The target is a YceD family protein from Paeniroseomonas aquatica: MPPELTLPEFHRPVPLGTVGQAGRRLALEATPEECAALAGRLGILDLASLTASLQLLPEEGGSVRVEGRLVARLTQACVVSLDPVGQAVDEEIAFRLLPPGREPQDGPDDIDEIESPDGIADLGEALAELLALALDPYPRAPAAELPAEAGGAVTGGFAALAALRRKG

The starting binder is a nanobody, numbered sequentially along its chain: QVKLEESGGGLVQAGGSLRLSCAASGSIDGFASIGWFRQAPGKEREFVADIFIRSGKKYYADSVKGRFTIYRDNYKNTVYLQMNSLKPEDTAVYYCNAQSQDGRDDYWGQGTQVTVSS

All structures and effects described here come from computation, and none has been measured in an experiment.

## Trial 1: Positions 52, 55 and 101

Were the binder to take on Phe52→His, Ser55→Lys and Gln101→Asn, the predicted result would be a large loss of binding. In the starting design, our reference, Phe52 in CDR2 rests against the target's Ala27, Leu28, Glu29 and Thr51, while Ser55 hydrogen-bonds to target Glu29. Gln101 in CDR3 only grazes target Arg12. The variant has no reliable pose, and the blame can't be divided among the mutations.

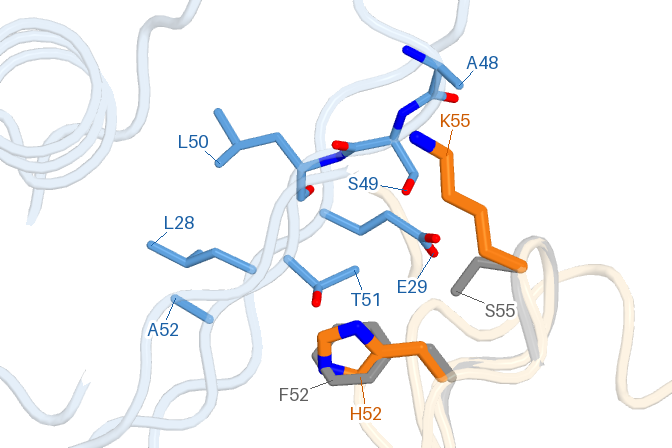
Phe52→His and Ser55→Lys laid onto the reference pose near target Leu28, Glu29 and Thr51, with old side chains gray, new ones orange and target residues blue. Here and below, any dashes link polar atoms that lie close in one sampled model; only those that persist from model to model count as bonds in the text.

## Trial 2: Position 103

With Gly103→Val in CDR3, the modelled complex is likely tighter than with the reference. Valine keeps glycine's backbone hydrogen bond to target Arg24 and adds packing against target Arg12 and Leu28, plausibly covering greasy surface that glycine leaves bare. The binder's Gln101 also gains a backbone hydrogen bond to target Arg12, while its Ser33 loses a bond to target Arg25. This variant becomes the reference.

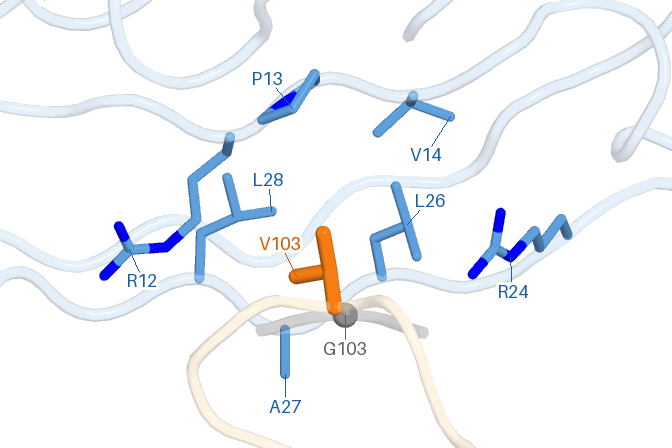
Gly103→Val among target Arg12, Arg24 and Leu28.

## Trial 3: Positions 50, 52 and 57

Introduce Asp50→Tyr, Phe52→Ile and Lys57→Tyr, and what you get is a steep decline in predicted binding. These CDR2 mutations remove Asp50's salt bridge to target Arg25, take away the Phe52 ring and replace a lysine that leans on target Val71. Any of them could be why no dependable pose emerges, and none is kept.

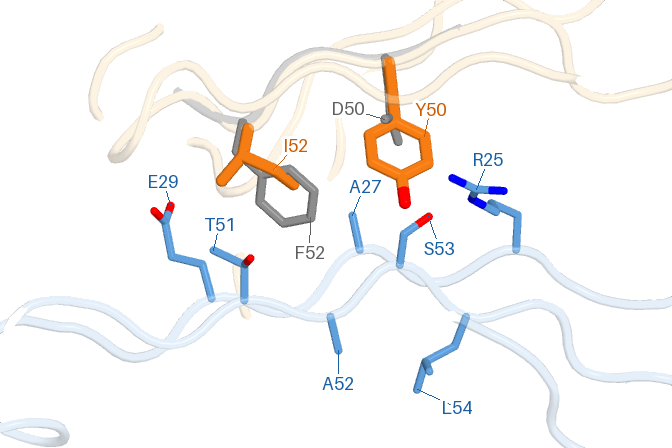
Phe52→Ile and Asp50→Tyr laid onto the reference pose near target Arg25, Ala27 and Thr51.

## Trial 4: Position 101

Gln101→Arg makes predicted binding weaker. Arginine keeps the backbone hydrogen bond to target Arg12 and adds a salt bridge to target Glu29, so the contacts alone don't explain the loss. Perhaps a positive charge so near that target arginine costs more than the bridge returns. Gln101 stays.

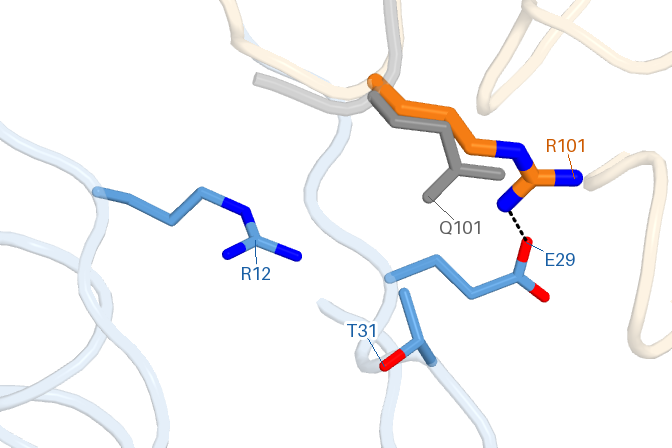
Gln101→Arg with target Arg12 and Glu29.

## Trial 5: Position 99

Binding-wise, the Gln99→Tyr variant is predicted to be badly impaired. In the reference, this CDR3 glutamine hydrogen-bonds to the backbone of target Arg25 and Ala27 and touches target Leu26. An amide can both donate and accept hydrogen bonds, which suits the exposed edge of a strand, and a bulky tyrosine probably can't reproduce that geometry. The variant finds no convincing pose and is dropped.

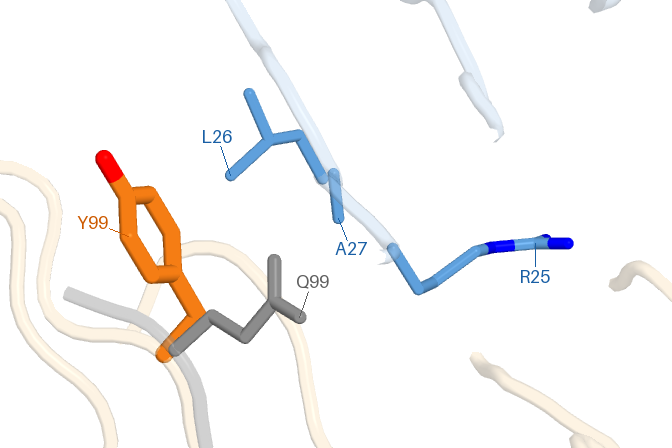
Gln99→Tyr laid onto the reference pose beside target Arg25, Leu26 and Ala27.

## Trial 6: Position 55

Were the binder to take on Ser55→Pro, we would expect a large loss of binding. Serine holds target Glu29 through both its backbone and its side chain. Proline has neither a backbone NH nor a hydroxyl to offer, and it may also distort the CDR2 turn. The model can't place this variant with confidence, so Ser55 remains.

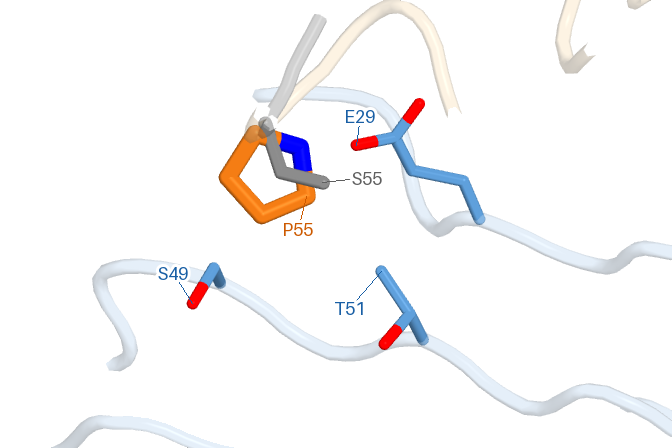
Ser55→Pro laid onto the reference pose near target Glu29, Ser49 and Thr51.

## Trial 7: Position 33

With Ser33→Thr in CDR1, the complex is predicted to be tighter than with the reference. Serine hardly reaches target Ala27, whereas threonine packs against it. The extra methyl group seems to fill a gap beside the small alanine. Thr33 joins the reference.

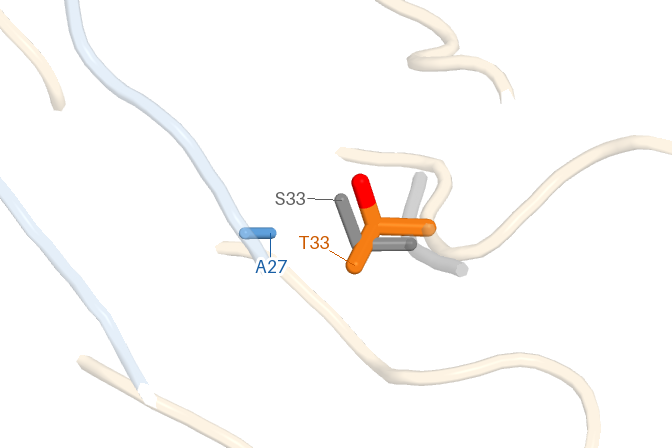
Ser33→Thr next to target Ala27.

## Trial 8: Positions 57, 59 and 104

Introduce Lys57→Val, Tyr59→Ser and Arg104→Tyr, and the model gives an improvement in binding. Val57 meets target Val71 as lysine did, but without the charge. Ser59 trades tyrosine's hydrogen bond to target Thr51 and its packing on target Ser53 for a hydrogen bond to that serine. In CDR3, Arg104 only brushed target Arg24, while Tyr104 settles onto the hydrophobic target residues Val14 and Leu26.

Elsewhere, the binder's Ala32 reaches target Ala27, its Lys58 backbone bonds to target Arg69, and its Asp106 forms a salt bridge with target Arg24. The binder's Phe37 loses touch with target Arg25, and its Gln101 backbone with target Arg12. Shedding positive charge against this arginine-rich face may help, but no mutation can be credited alone. All three carry forward.

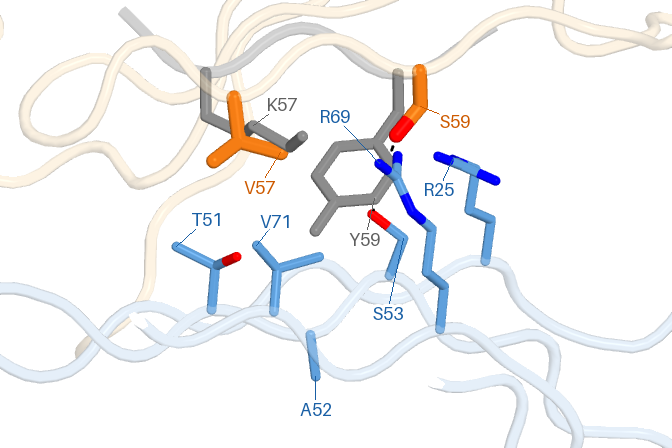
Tyr59→Ser and Lys57→Val near target Thr51, Ser53, Arg69 and Val71.

## Trial 9: Position 50

Asp50→Lys makes computed binding much weaker, leaving no trustworthy pose. The aspartate pairs with target Arg25, and lysine would replace that attraction with repulsion. This lone mutation suggests that the charge pairing helps anchor the interface. Asp50 stays.

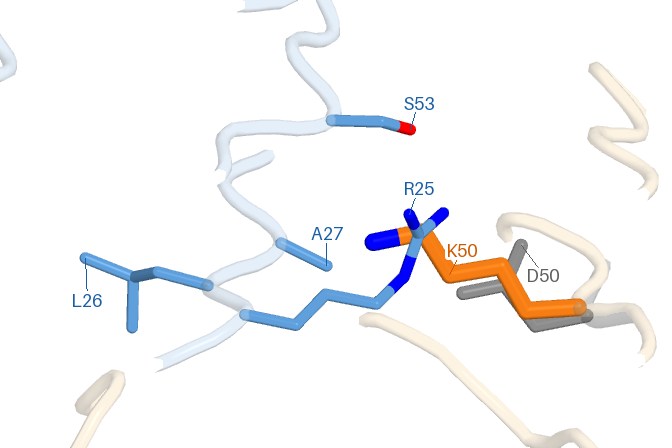
Asp50→Lys laid onto the reference pose near target Arg25, Ala27 and Ser53.

## Trial 10: Positions 55 and 59

Binding-wise, the variant with Ser55→His and Ser59→Trp is severely impaired in the prediction. Two small residues, hydrogen-bonded to target Glu29 and Ser53 respectively, give way to large rings. Crowding or lost bonds could be responsible, but without a credible pose we can't tell. Both serines remain.

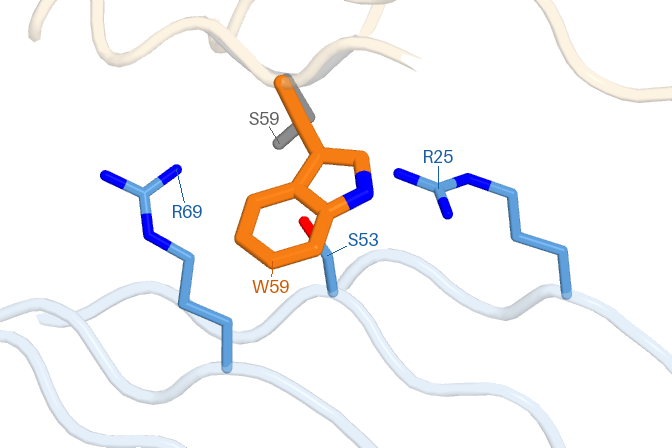
Ser59→Trp laid onto the reference pose near target Arg25, Ser53 and Arg69.

## Trial 11: Positions 31 and 32

Were the binder to take on Phe31→Leu and Ala32→Thr in CDR1, the predicted result would be an improvement in binding. Position 31 has no lasting target contact either way, and Thr32 lies against target Ala27 as alanine did. The binder's Tyr104 gains contact with target Pro13, while its Phe52 slips off target Leu28. These shifts don't clearly explain the gain, which may reflect a better-seated loop. Both mutations enter the reference.

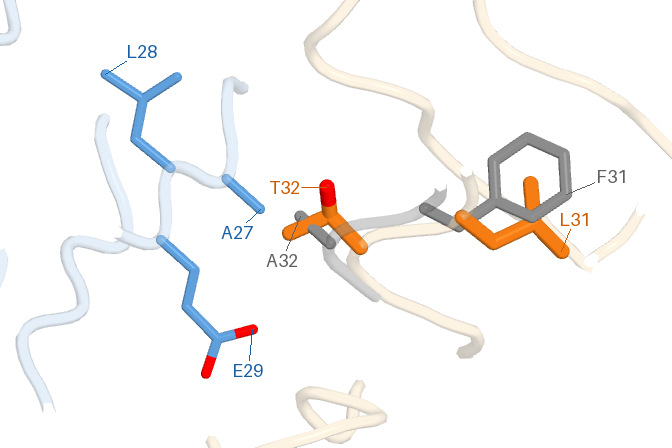
Ala32→Thr and Phe31→Leu shown with target Ala27, Leu28 and Glu29.

## Trial 12: Positions 52 and 105

With Phe52→Met and Asp105→Glu, the modelled complex is likely far looser than with the reference. Methionine still touches target Ala27, Glu29 and Thr51, and either acid at 105 only skims target Arg24. Despite new contacts from the binder's Arg54 and Val103, its Thr32 leaves target Ala27, its Val57 leaves target Val71, and its Tyr104 loses a hydrogen bond to the backbone of target Pro13. A flexible chain may brace the interface less well than a ring, though Glu105 could contribute. Neither is kept.

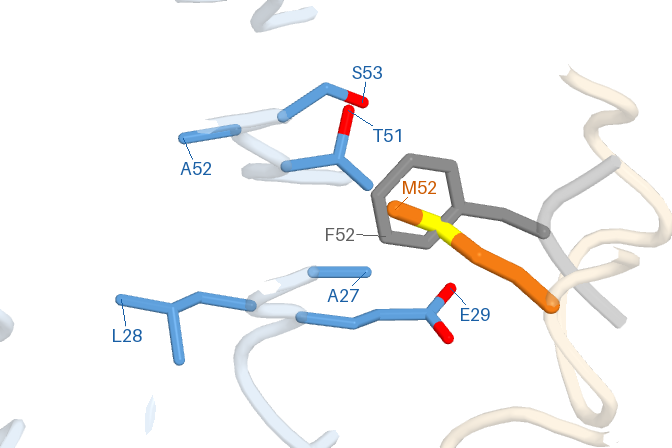
Phe52→Met beside target Ala27, Glu29 and Thr51.

## Trial 13: Position 52

Introduce Phe52→Leu and what you get is a sharp decline in expected binding. Leucine keeps contact with target Glu29 but no longer reaches Ala27 or Thr51. The binder's Thr32, Val57 and Lys58 lose their target contacts too. Being hydrophobic is apparently not enough here, and the broad, flat phenylalanine stays.

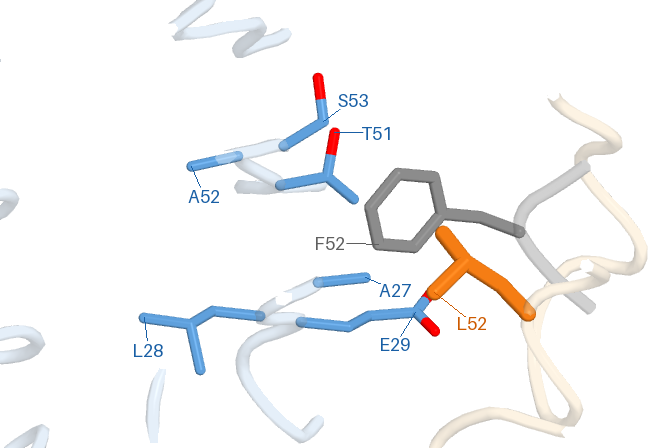
Phe52→Leu near target Ala27, Glu29 and Thr51.

## Trial 14: Position 52, with a larger ring

Phe52→Trp makes predicted binding much weaker. Tryptophan covers more of the target, adding Leu28 and Ala52, and the binder's Glu44 and Val103 pick up contacts. However, the binder's Ser55 loses its hydrogen bonds to target Glu29, and its Val57 comes off target Val71. The larger ring seems to win its contacts by displacing the rest of CDR2. The reference is unchanged.

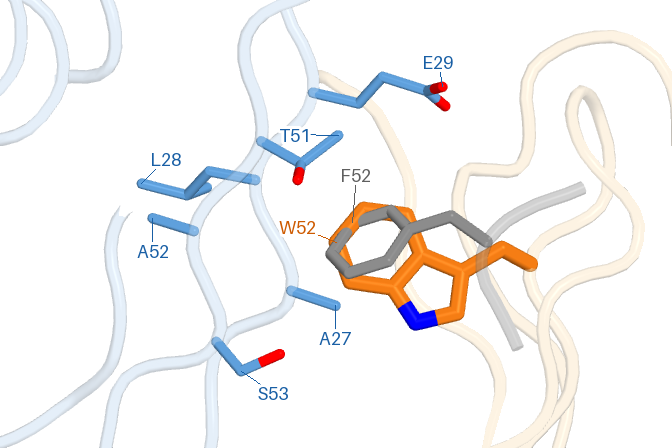
Phe52→Trp among target Ala27, Leu28, Glu29, Thr51 and Ala52.

## Trial 15: Positions 59 and 104

Binding-wise, the variant with Ser59→Trp and Tyr104→Lys is predicted to be heavily impaired. Trp59 exchanges a hydrogen bond to target Ser53 for packing across Ser53, Arg69 and Val71. Lys104 gives up tyrosine's hold on target Pro13, Val14 and Leu26 and barely meets target Arg24, a like charge. The binder's Gln101 and Val103 gain contacts, while its Ser55, Val57 and Lys58 lose some. Uncovering the hydrophobic patch looks costly, but the tryptophan may share the blame. Both mutations are discarded.

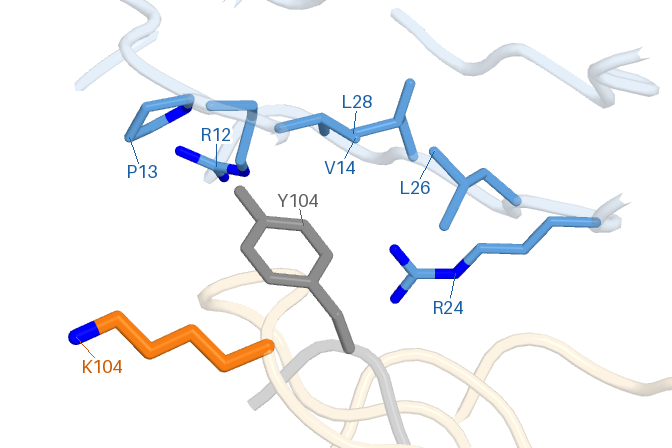
Tyr104→Lys near target Pro13, Val14, Arg24 and Leu26.

## Trial 16: Positions 32, 33 and 50

Were the binder to take on Thr32→Tyr, Thr33→Ile and Asp50→Gly, the computed result would be a large loss of binding. Both threonines beside target Ala27 become bulkier, and the salt bridge to target Arg25 is removed. No reliable pose remains to separate these effects, and the reference stands.

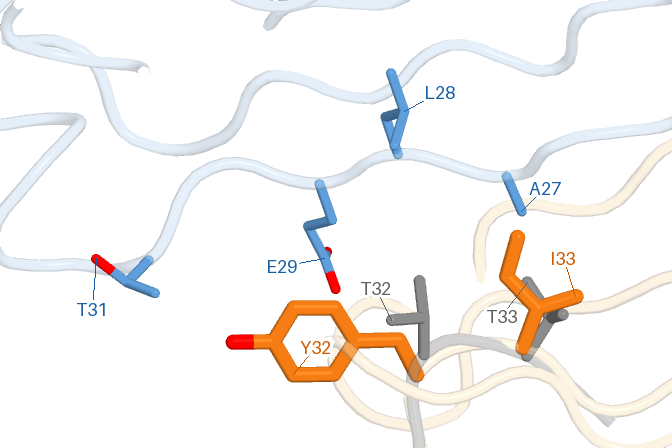
Thr32→Tyr and Thr33→Ile laid onto the reference pose near target Ala27, Leu28 and Glu29.

## What this target wants

The best design is the reference from trial 11, carrying Phe31→Leu, Ala32→Thr, Ser33→Thr, Lys57→Val, Tyr59→Ser, Gly103→Val and Arg104→Tyr. It has a confidently modelled interface and is predicted to bind far better than the starting nanobody.

Its sequence is: QVKLEESGGGLVQAGGSLRLSCAASGSIDGLTTIGWFRQAPGKEREFVADIFIRSGVKSYADSVKGRFTIYRDNYKNTVYLQMNSLKPEDTAVYYCNAQSQDVYDDYWGQGTQVTVSS

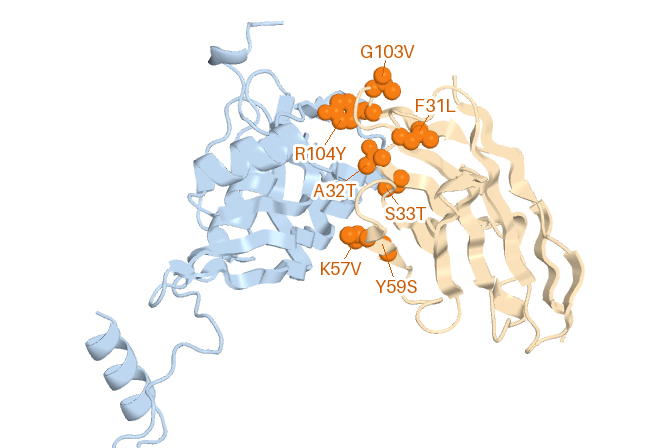
The final complex, with the target pale blue, the binder pale orange and the side chains that differ from the start as orange spheres.

The predictions favor a binder that grips the target strand running from Arg24 to Glu29. They call for an acidic Asp50 opposite target Arg25, an amide at Gln99 for the strand's backbone, and a small hydrogen-bonding Ser55 at target Glu29. Phe52 spans target Ala27, Glu29 and Thr51, and every variant replacing it fares far worse, whether the substitute is smaller or larger.

Around that core, the models favor modest additions of nonpolar surface: Thr33 against target Ala27, and valine over glycine at 103, although Val103's own contacts don't persist in the final model. Tyr104 covers target Pro13, Val14 and Leu26, Asp106 pairs with target Arg24, and the compact Thr32, Val57 and Ser59 fit their sites, but none of these is tested alone.

The predictions argue against adding positive charge near the target's arginines, as at binder positions 50 and 101, and against proline at 55 or bulky rings at 52 and 99. An extra contact doesn't guarantee a gain, especially when it comes at the expense of those already in place.